# Designing a minibinder for 7,8-dihydroneopterin aldolase

Our target is 7,8-dihydroneopterin aldolase from Prochlorothrix hollandica.

Target sequence: MAGGDRLVLRGIRAYGYTGYFAEEQRLGQWFEVDLVLWLDLGVAGRDDRLESTLDYGAVVQWVQDQLKSTQVKTLEALAESLAQGLLTRFGVARLQVSLTKCHPPIPDFAGQVTVIIERSSRTVL

Starting binder: GRRIITFRHEGFPAPNAPIPARSSDGPDATVRISPDGDGLRFAVDDRPVRVDILEVVDQVVTLRIRN

Here is the predicted structure of the unmutated complex.
Amino acid sequence: MAGGDRLVLRGIRAYGYTGYFAEEQRLGQWFEVDLVLWLDLGVAGRDDRLESTLDYGAVVQWVQDQLKSTQVKTLEALAESLAQGLLTRFGVARLQVSLTKCHPPIPDFAGQVTVIIERSSRTVL
Amino acid sequence: GRRIITFRHEGFPAPNAPIPARSSDGPDATVRISPDGDGLRFAVDDRPVRVDILEVVDQVVTLRIRN
């Protein structure tokens, strides 16, 4: 549902080994993840109870662990793996994953590469 | 040679920026890493080198220089 309540997590950094080059996979590099999670925030806003909120500390830790332990070749594959895990483990129905390779080995390029995907766990009818 | 170079890797800073490194046989060295075709090229003290990557533990990389 576009324009609904959402939780944004920015700056989830971890050192990981996803990459195209074999040496890139051996040496590793920093990745950064930003998340947009669509959630009903109204329950916790009304009752002020921790059990009514998503445990976003656990989300951060899980994403960091996945960045460290998952090794694939492409940013797209890593982003997909994160999205699918978040949908299944944390009961999030709709999310956006922004995955950044912070210091990519690209000639004459001092910038970053970011893939952004949006996924949901149900068909809207 | 058998020169051993050790450094901490944080990513691939552009443009081919130097990484401070420890050398087994003398004063500290610099390492540069850049793309070259289907792989990465290494330079030590601004000289292109062929290397064996002996170990990578907790971002600490150990290289052996091949002649």
């Amino acid at each position: 549902m576009a324009g609904g309540d959402r939780l944004v997590l920015r700056g989830i950094r971890a050192y990981g080994y996803t990459g195209y080059f074999a040496e890139e996979q051996r040496l590793g590099q920093w990745f950064e993840v930003d998340l947009v999670l669509w959630l009903d925030l109204g329950v916790a806003g009304r009752d002020d109870r921790l059990e009514s909120t998503l445990d976003y500390g656990a989300v951060v830790q899980w994403v960091q662990d996945q960045l460290k332990s998952t090794q694939v070749k492409t940013l797209e594959a890593l982003a997909e793996s994160l999205a699918q895990g978040l949908l299944t483990r944390f009961g999030v129905a709709r999310l956006q994953v922004s995955l950044t390779k912070c210091h990519p080995p690209i000639p004459d390029f001092a910038g970053q590469v970011t893939v952004i995907i949006e996924r949901s766990s149900r068909t809207v009818l | 040679g058998r020169r051993i170079i050790t450094f901490r890797h944080e990513g691939f800073p552009a443009p081919n920026a130097p990484i401070p490194a420890r050398s087994s046989d003398g004063p500290d060295a610099t390492v540069r890493i850049s793309p070259d075709g289907d792989g990465l090229r290494f330079a030590v003290d601004d000289r292109p080198v062929r290397v064996d990557i002996l170990e990578v533990v907790d971002q600490v990389v150990t290289l052996r220089i091949r002649n």

Every structure and binding effect we discuss comes from computation, and none has been measured.

## 1. Ala14 to Val and Ile53 to Val

We begin with two mutations. The binder's Ala14, in a loop, rests against the target's Phe109 and Ala110. Its Ile53, on strand 5, lies against the target's Arg26 and shares a backbone hydrogen bond with it.

Together they are predicted to destabilize the complex, and no reliable binding pose emerges. A branched valine may crowd position 14, or shortening position 53 may loosen its packing, but we cannot separate the two.

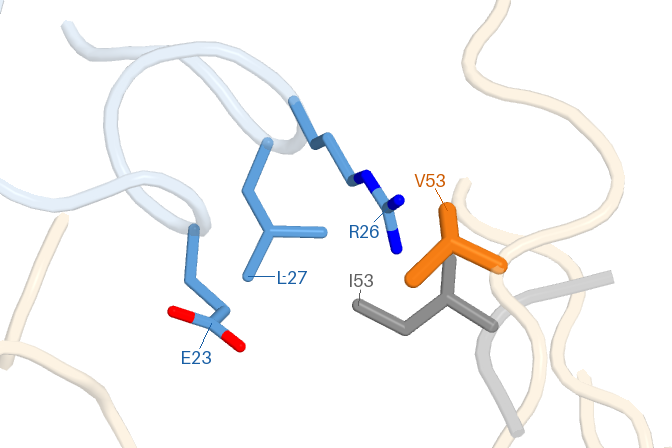
Ile53 to Val beside the target's Glu23, Arg26 and Leu27, with the old side chain gray, the new one orange and target residues blue. In every panel, a dashed line is a polar contact in that particular model; a bond that most other predictions lack is treated as absent in the text.

## 2. His9 to Lys

Next, the binder's loop residue His9 becomes lysine. The histidine hydrogen-bonds to the target's Tyr15 and the backbone of Gly28, and leans on Leu27.

The prediction is a less stable complex, with the binder's placement uncertain. A flexible, charged chain is probably a poor substitute for a flat ring against Leu27.

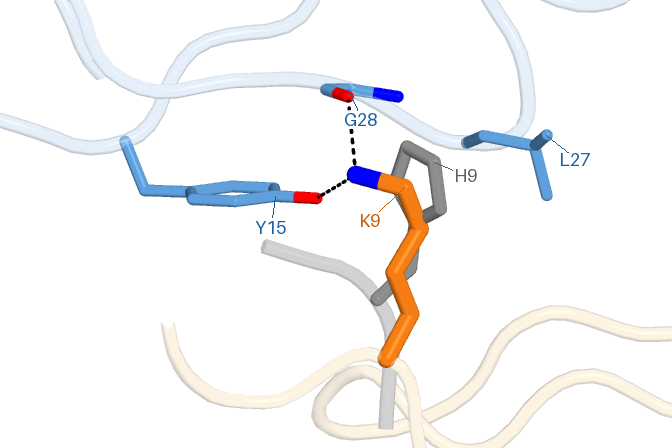
His9 to Lys, with the target's Tyr15, Leu27 and Gly28.

## 3. Pro15 to Leu

Now we replace the binder's Pro15, a loop residue with no lasting hold on the target, with leucine.

Predicted stability is essentially unchanged, so we keep the parent sequence, the best design so far. Leucine reaches the target's Asp108, but a nonpolar side chain may gain little from an acidic neighbor.

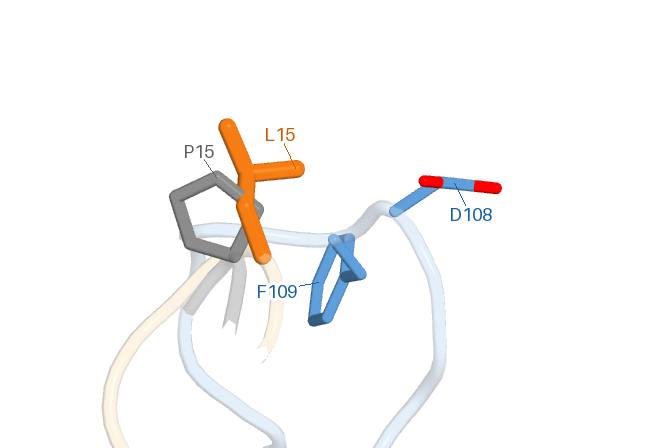
Pro15 to Leu near the target's Asp108 and Phe109.

## 4. Phe12 to Leu and Phe42 to Asn

The binder's Phe12 extends from a loop to sit among the target's Glu24, Leu27, Gln29 and Pro105, while its backbone hydrogen-bonds to that of His103. Phe42, on strand 4, also covers the target's Leu27.

This pair is predicted to destabilize the complex, and the model finds no convincing way to dock it. Both mutations take an aromatic ring away from Leu27, so lost hydrophobic burial is a plausible cause, though either could be responsible.

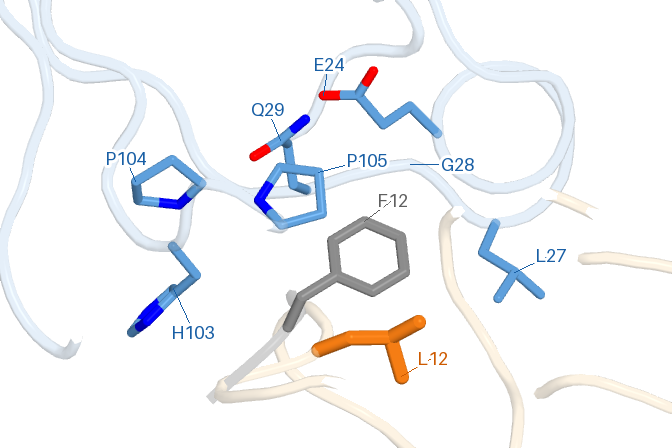
Phe12 to Leu among the target's Glu24, Leu27, Gln29, His103 and Pro105.

## 5. His9 to Tyr

Return to the binder's His9, with its hydrogen bonds to the target's Tyr15 and Gly28, and consider tyrosine.

The complex is predicted to be about as stable as before, and histidine stays. Tyr9 touches the target's Leu27 but loses the hydrogen bonds, while the binder's Phe12 shifts toward His103 and away from Glu24, Leu27 and Gln29. Since tyrosine is tolerated and lysine is not, the ring may matter more than those particular bonds.

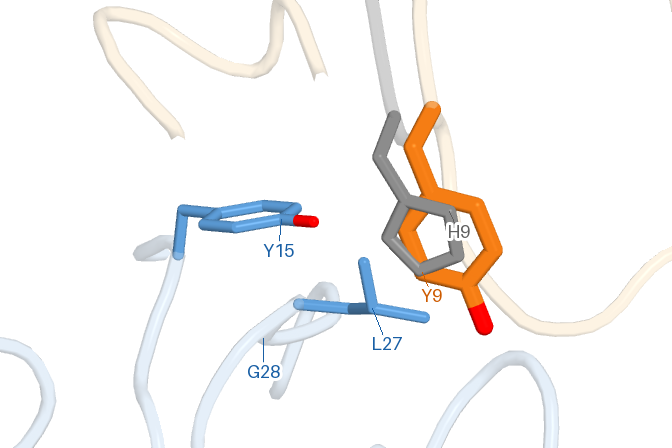
His9 to Tyr, with the target's Tyr15, Leu27 and Gly28.

## 6. Phe12 to Trp

What about a larger ring at the binder's Phe12, between the target's helical Glu24 and Leu27 and its loop residue Pro105?

Tryptophan is predicted to destabilize the complex. We have no trustworthy pose to inspect, but the site may suit phenylalanine's size and shape better than an indole's.

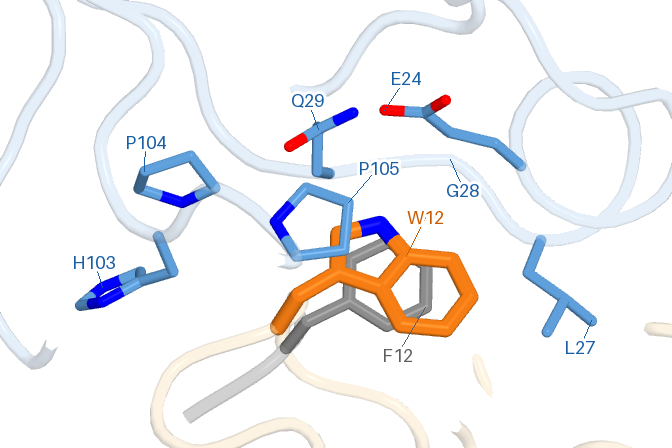
Phe12 to Trp among the target's Glu24, Leu27, Gln29, His103 and Pro105.

## 7. Gly39 to Arg

On the binder's strand 4, Gly39 only grazes the target's Phe21 and Glu23. Here it becomes arginine.

This mutation is predicted to stabilize the complex, and we carry it forward in the parent sequence. Arg39 lies along the target's Glu23 and forms a salt bridge with it, which probably explains the gain.

The surroundings adjust too. The binder's Leu40 picks up the target's Glu24 and Pro105, and Ile53 reaches Leu27, while Pro35 releases Pro105 and Val61 eases off Leu27.

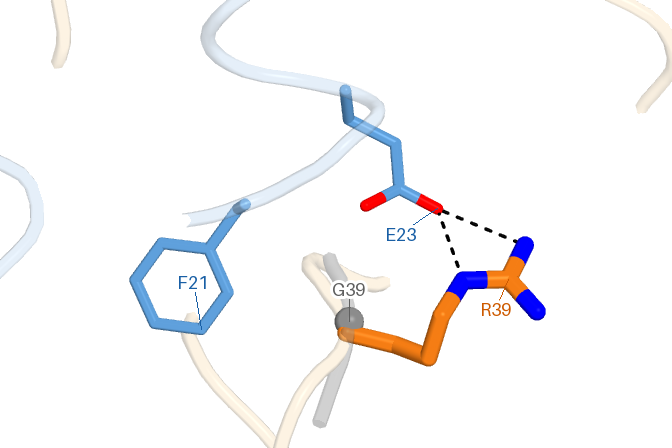
Gly39 to Arg beside the target's Phe21 and Glu23.

## 8. Leu54 to Pro and Gln59 to Glu

The binder's Leu54, on strand 5, just brushes the target's Arg26. Its Gln59, in a loop, rests on the target's Tyr15.

Changing both is predicted to destabilize the complex severely, leaving no dependable pose. Proline lacks a backbone NH and could distort the strand right beside Ile53. Glutamate, meanwhile, brings a negative charge toward an aromatic ring. Either or both may be costly.

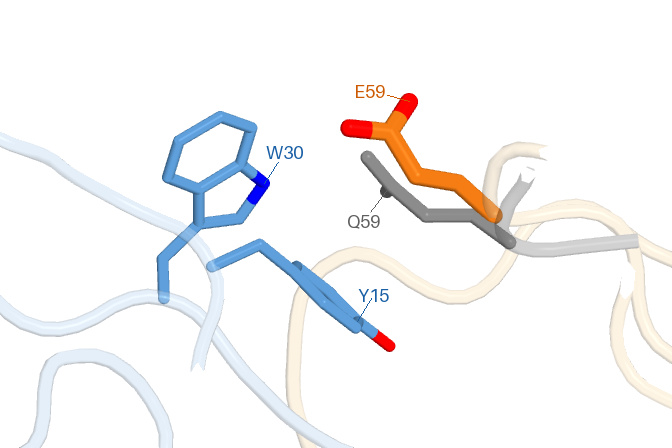
Gln59 to Glu near the target's Tyr15 and Trp30.

## 9. Leu40 to Ala

Now we trim the binder's Leu40. From strand 4 it nestles against the target's Phe21, Glu23, Glu24 and Pro105, and it has a backbone hydrogen bond with Glu23.

The predicted destabilization is large, and the binder no longer docks with confidence. Alanine's methyl group probably cannot fill the space between Phe21 and Pro105, which suggests that leucine is a hydrophobic anchor.

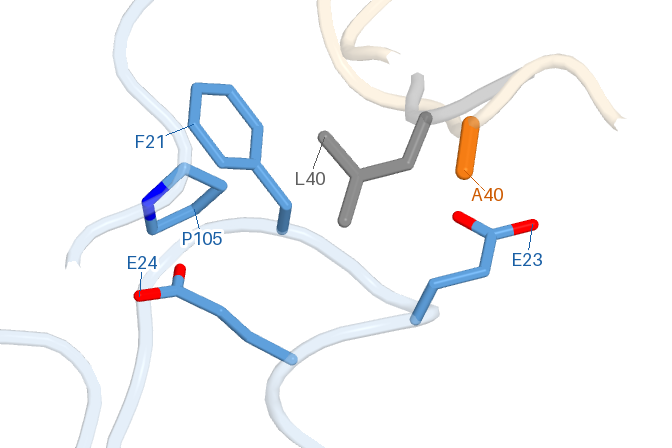
Leu40 to Ala among the target's Phe21, Glu23, Glu24 and Pro105.

## 10. Glu10 to Asp

The binder's loop residue Glu10 hydrogen-bonds to Trp30, on a strand of the target. Aspartate has the same charge and is one carbon shorter.

The swap is predicted to stabilize the complex, so Asp10 joins Arg39 in the parent sequence. The bond to Trp30 persists, and the binder's Ile53 actually loses touch with the target's Leu27. These contacts do not explain the gain, although a shorter side chain may give up less freedom on binding.

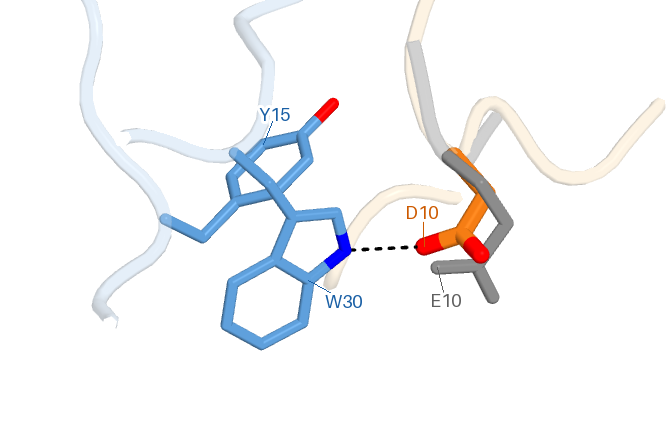
Glu10 to Asp near the target's Tyr15 and Trp30.

## 11. Val61 to Ile

On strand 6, the binder's Val61 is now only just within reach of the target's Leu27. Isoleucine adds a carbon.

A less stable complex is predicted. Ile61 does settle against Leu27, so the contacts give no clear reason. Perhaps the extra bulk strains a region already shared by several binder side chains.

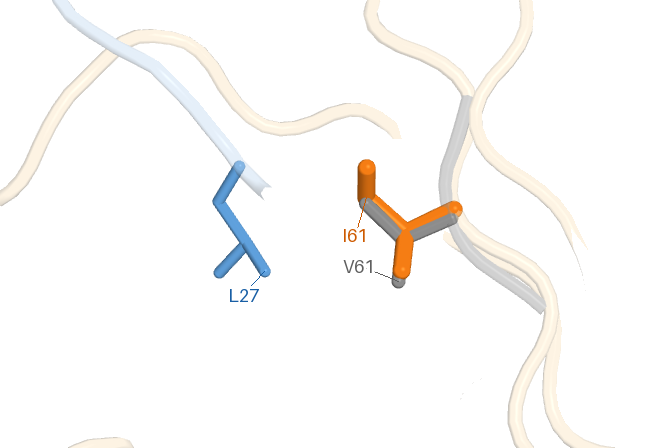
Val61 to Ile beside the target's Leu27.

## 12. Asp10 to Trp

Here the binder's Asp10, hydrogen-bonded to the target's Trp30, gives way to tryptophan.

This is predicted to destabilize the complex. Trp10 touches the target's His103 and makes a backbone-to-backbone hydrogen bond with Trp30, while the binder's Ala14 gains contact with Phe109 and Val61 with Leu27. These additions apparently do not repay the loss of the carboxylate, which both glutamate and aspartate offer.

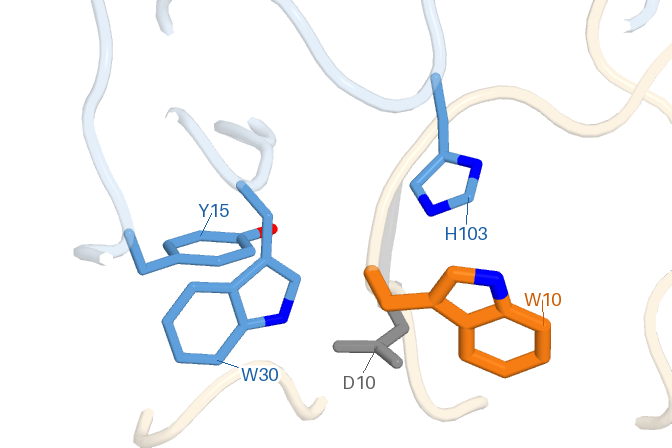
Asp10 to Trp near the target's Tyr15, Trp30 and His103.

## 13. Pro15 to Leu and Leu54 to Glu

In the current parent sequence, the binder's Pro15 touches the target's Asp108, and Leu54 has no consistent partner on the target.

The combination is predicted to stabilize the complex, and both mutations are carried forward. Leu15 spreads across the target's Asp108, Phe109 and Ala110, and the binder's Ile53 gains Glu23 and Leu27. Glu54 only skims the target's Arg26, though their opposite charges may help.

Recall that Leu15 alone made no appreciable difference in an earlier background. With Glu54 untested by itself, we cannot divide the credit.

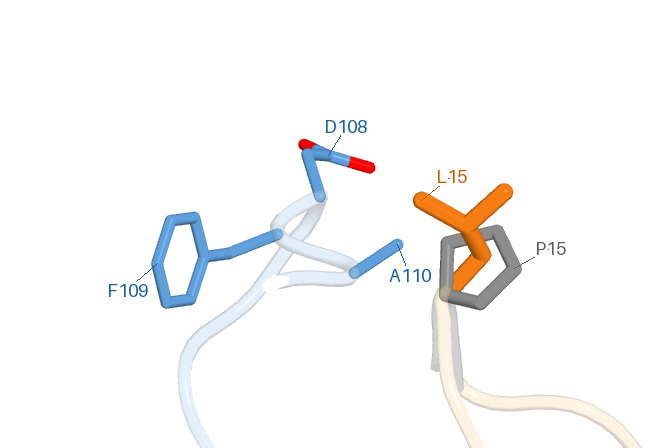
Pro15 to Leu beside the target's Asp108, Phe109 and Ala110.

## 14. Phe7 to Tyr and Gly37 to Met

These mutations lie at the margins. The binder's Phe7, on strand 1, makes no regular contact with the target, and its loop residue Gly37 is at the fringe of the target's Phe21.

The pair leaves predicted stability about level, and the parent sequence stands. Tyr7 scarcely reaches the target's Leu27, and Met37 still only grazes Phe21, so the added atoms probably bury little. The binder also loses His9's side-chain hydrogen bond to Tyr15, Phe12's backbone bond to His103 and Phe42's contact with Leu27, at no evident net cost.

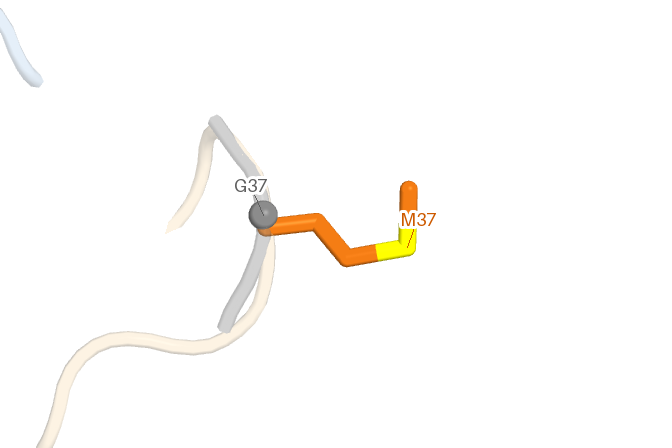
Gly37 to Met, with no target residue close enough to be drawn.

## 15. Phe7 to Tyr and Pro27 to Ala

The same mutation at the binder's Phe7 now comes with alanine at its loop residue Pro27. Neither original residue steadily touches the target.

This time the complex is predicted to be destabilized. Tyr7 again skims the target's Leu27, and Ala27 stays clear of the interface. The binder's Leu15 slides from Asp108 toward Pro105, Ile106 and Pro107, Leu40 loses Glu24, and His9 again loses its side-chain bond to Tyr15. Removing proline may loosen the binder's loop, but that mutation is never tested alone.

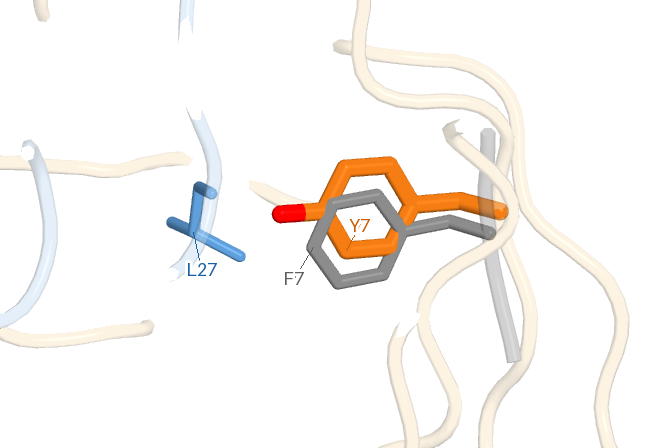
Phe7 to Tyr near the target's Leu27.

## 16. Phe12 to Trp and Gln59 to Asn

The binder's Phe12, seated between the target's Leu27 and Pro105, again becomes tryptophan. Its Gln59, on the target's Tyr15, shortens to asparagine.

The mutations are predicted to destabilize the complex substantially. Trp12 keeps phenylalanine's contacts and adds the target's Glu23 and Pro104, and Asn59 still touches Tyr15. But the binder's Asp10 loses its bond to Trp30, Ala14 leaves Ala110, and Leu15 moves from Asp108 toward Pro105, Ile106 and Pro107.

The larger ring may be displacing its own loop, consistent with design 6, although Asn59 could contribute.

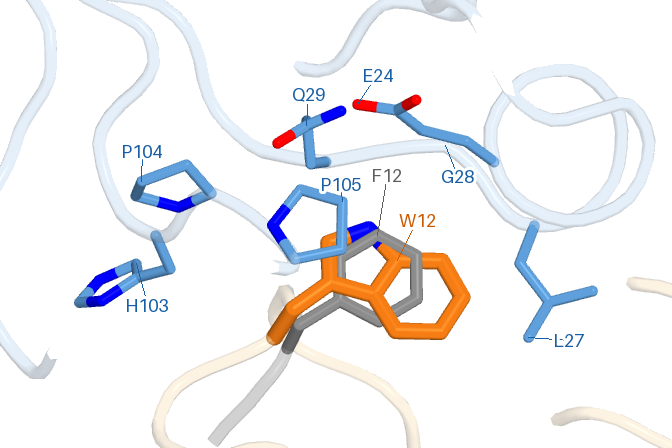
Phe12 to Trp among the target's Glu24, Leu27, Gln29, His103 and Pro105.

## What the predictions favor

Our best sequence is design 13, carrying Glu10 to Asp, Pro15 to Leu, Gly39 to Arg and Leu54 to Glu. Its interface is confidently modelled, and its complex is predicted to be far more stable than the starting one.

Final binder: GRRIITFRHDGFPALNAPIPARSSDGPDATVRISPDGDRLRFAVDDRPVRVDIEEVVDQVVTLRIRN

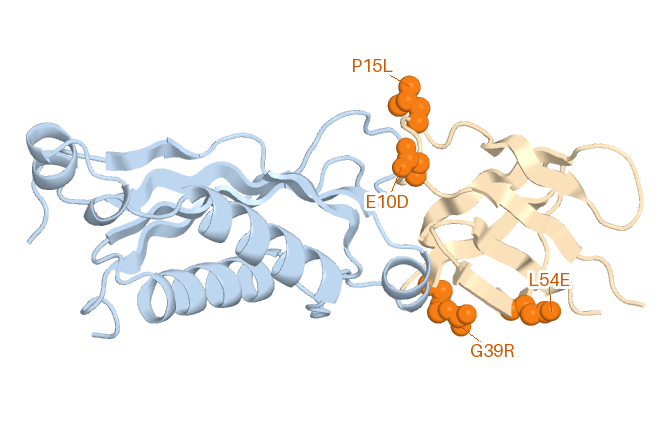
The final complex, with the target pale blue, the binder pale orange and the side chains that differ from the start as orange spheres.

So what does this target want? The predictions favor well-fitted hydrophobic anchors: the binder's Leu40 between the target's Phe21 and Pro105, and its Phe12 between Leu27 and Pro105. The binder's Phe42, Ile53 and Val61 complete the cover over Leu27.

Around that core, they favor arginine at binder position 39 for the target's Glu23, a short acid at 10 for Trp30, and a histidine or tyrosine ring at 9 against Leu27. Leucine at 15, on the target's Phe109 loop, is favored in company with glutamate at 54. Gln59 stays on the target's Tyr15, though its replacements are only tested in pairs.

They disfavor alanine at binder position 40, lysine at 9, tryptophan at 10 or 12, and isoleucine at 61, and proline in strand 5 is suspect. Extra bulk can add contacts here and still lower predicted stability, so each side chain should match the space and polarity of its site.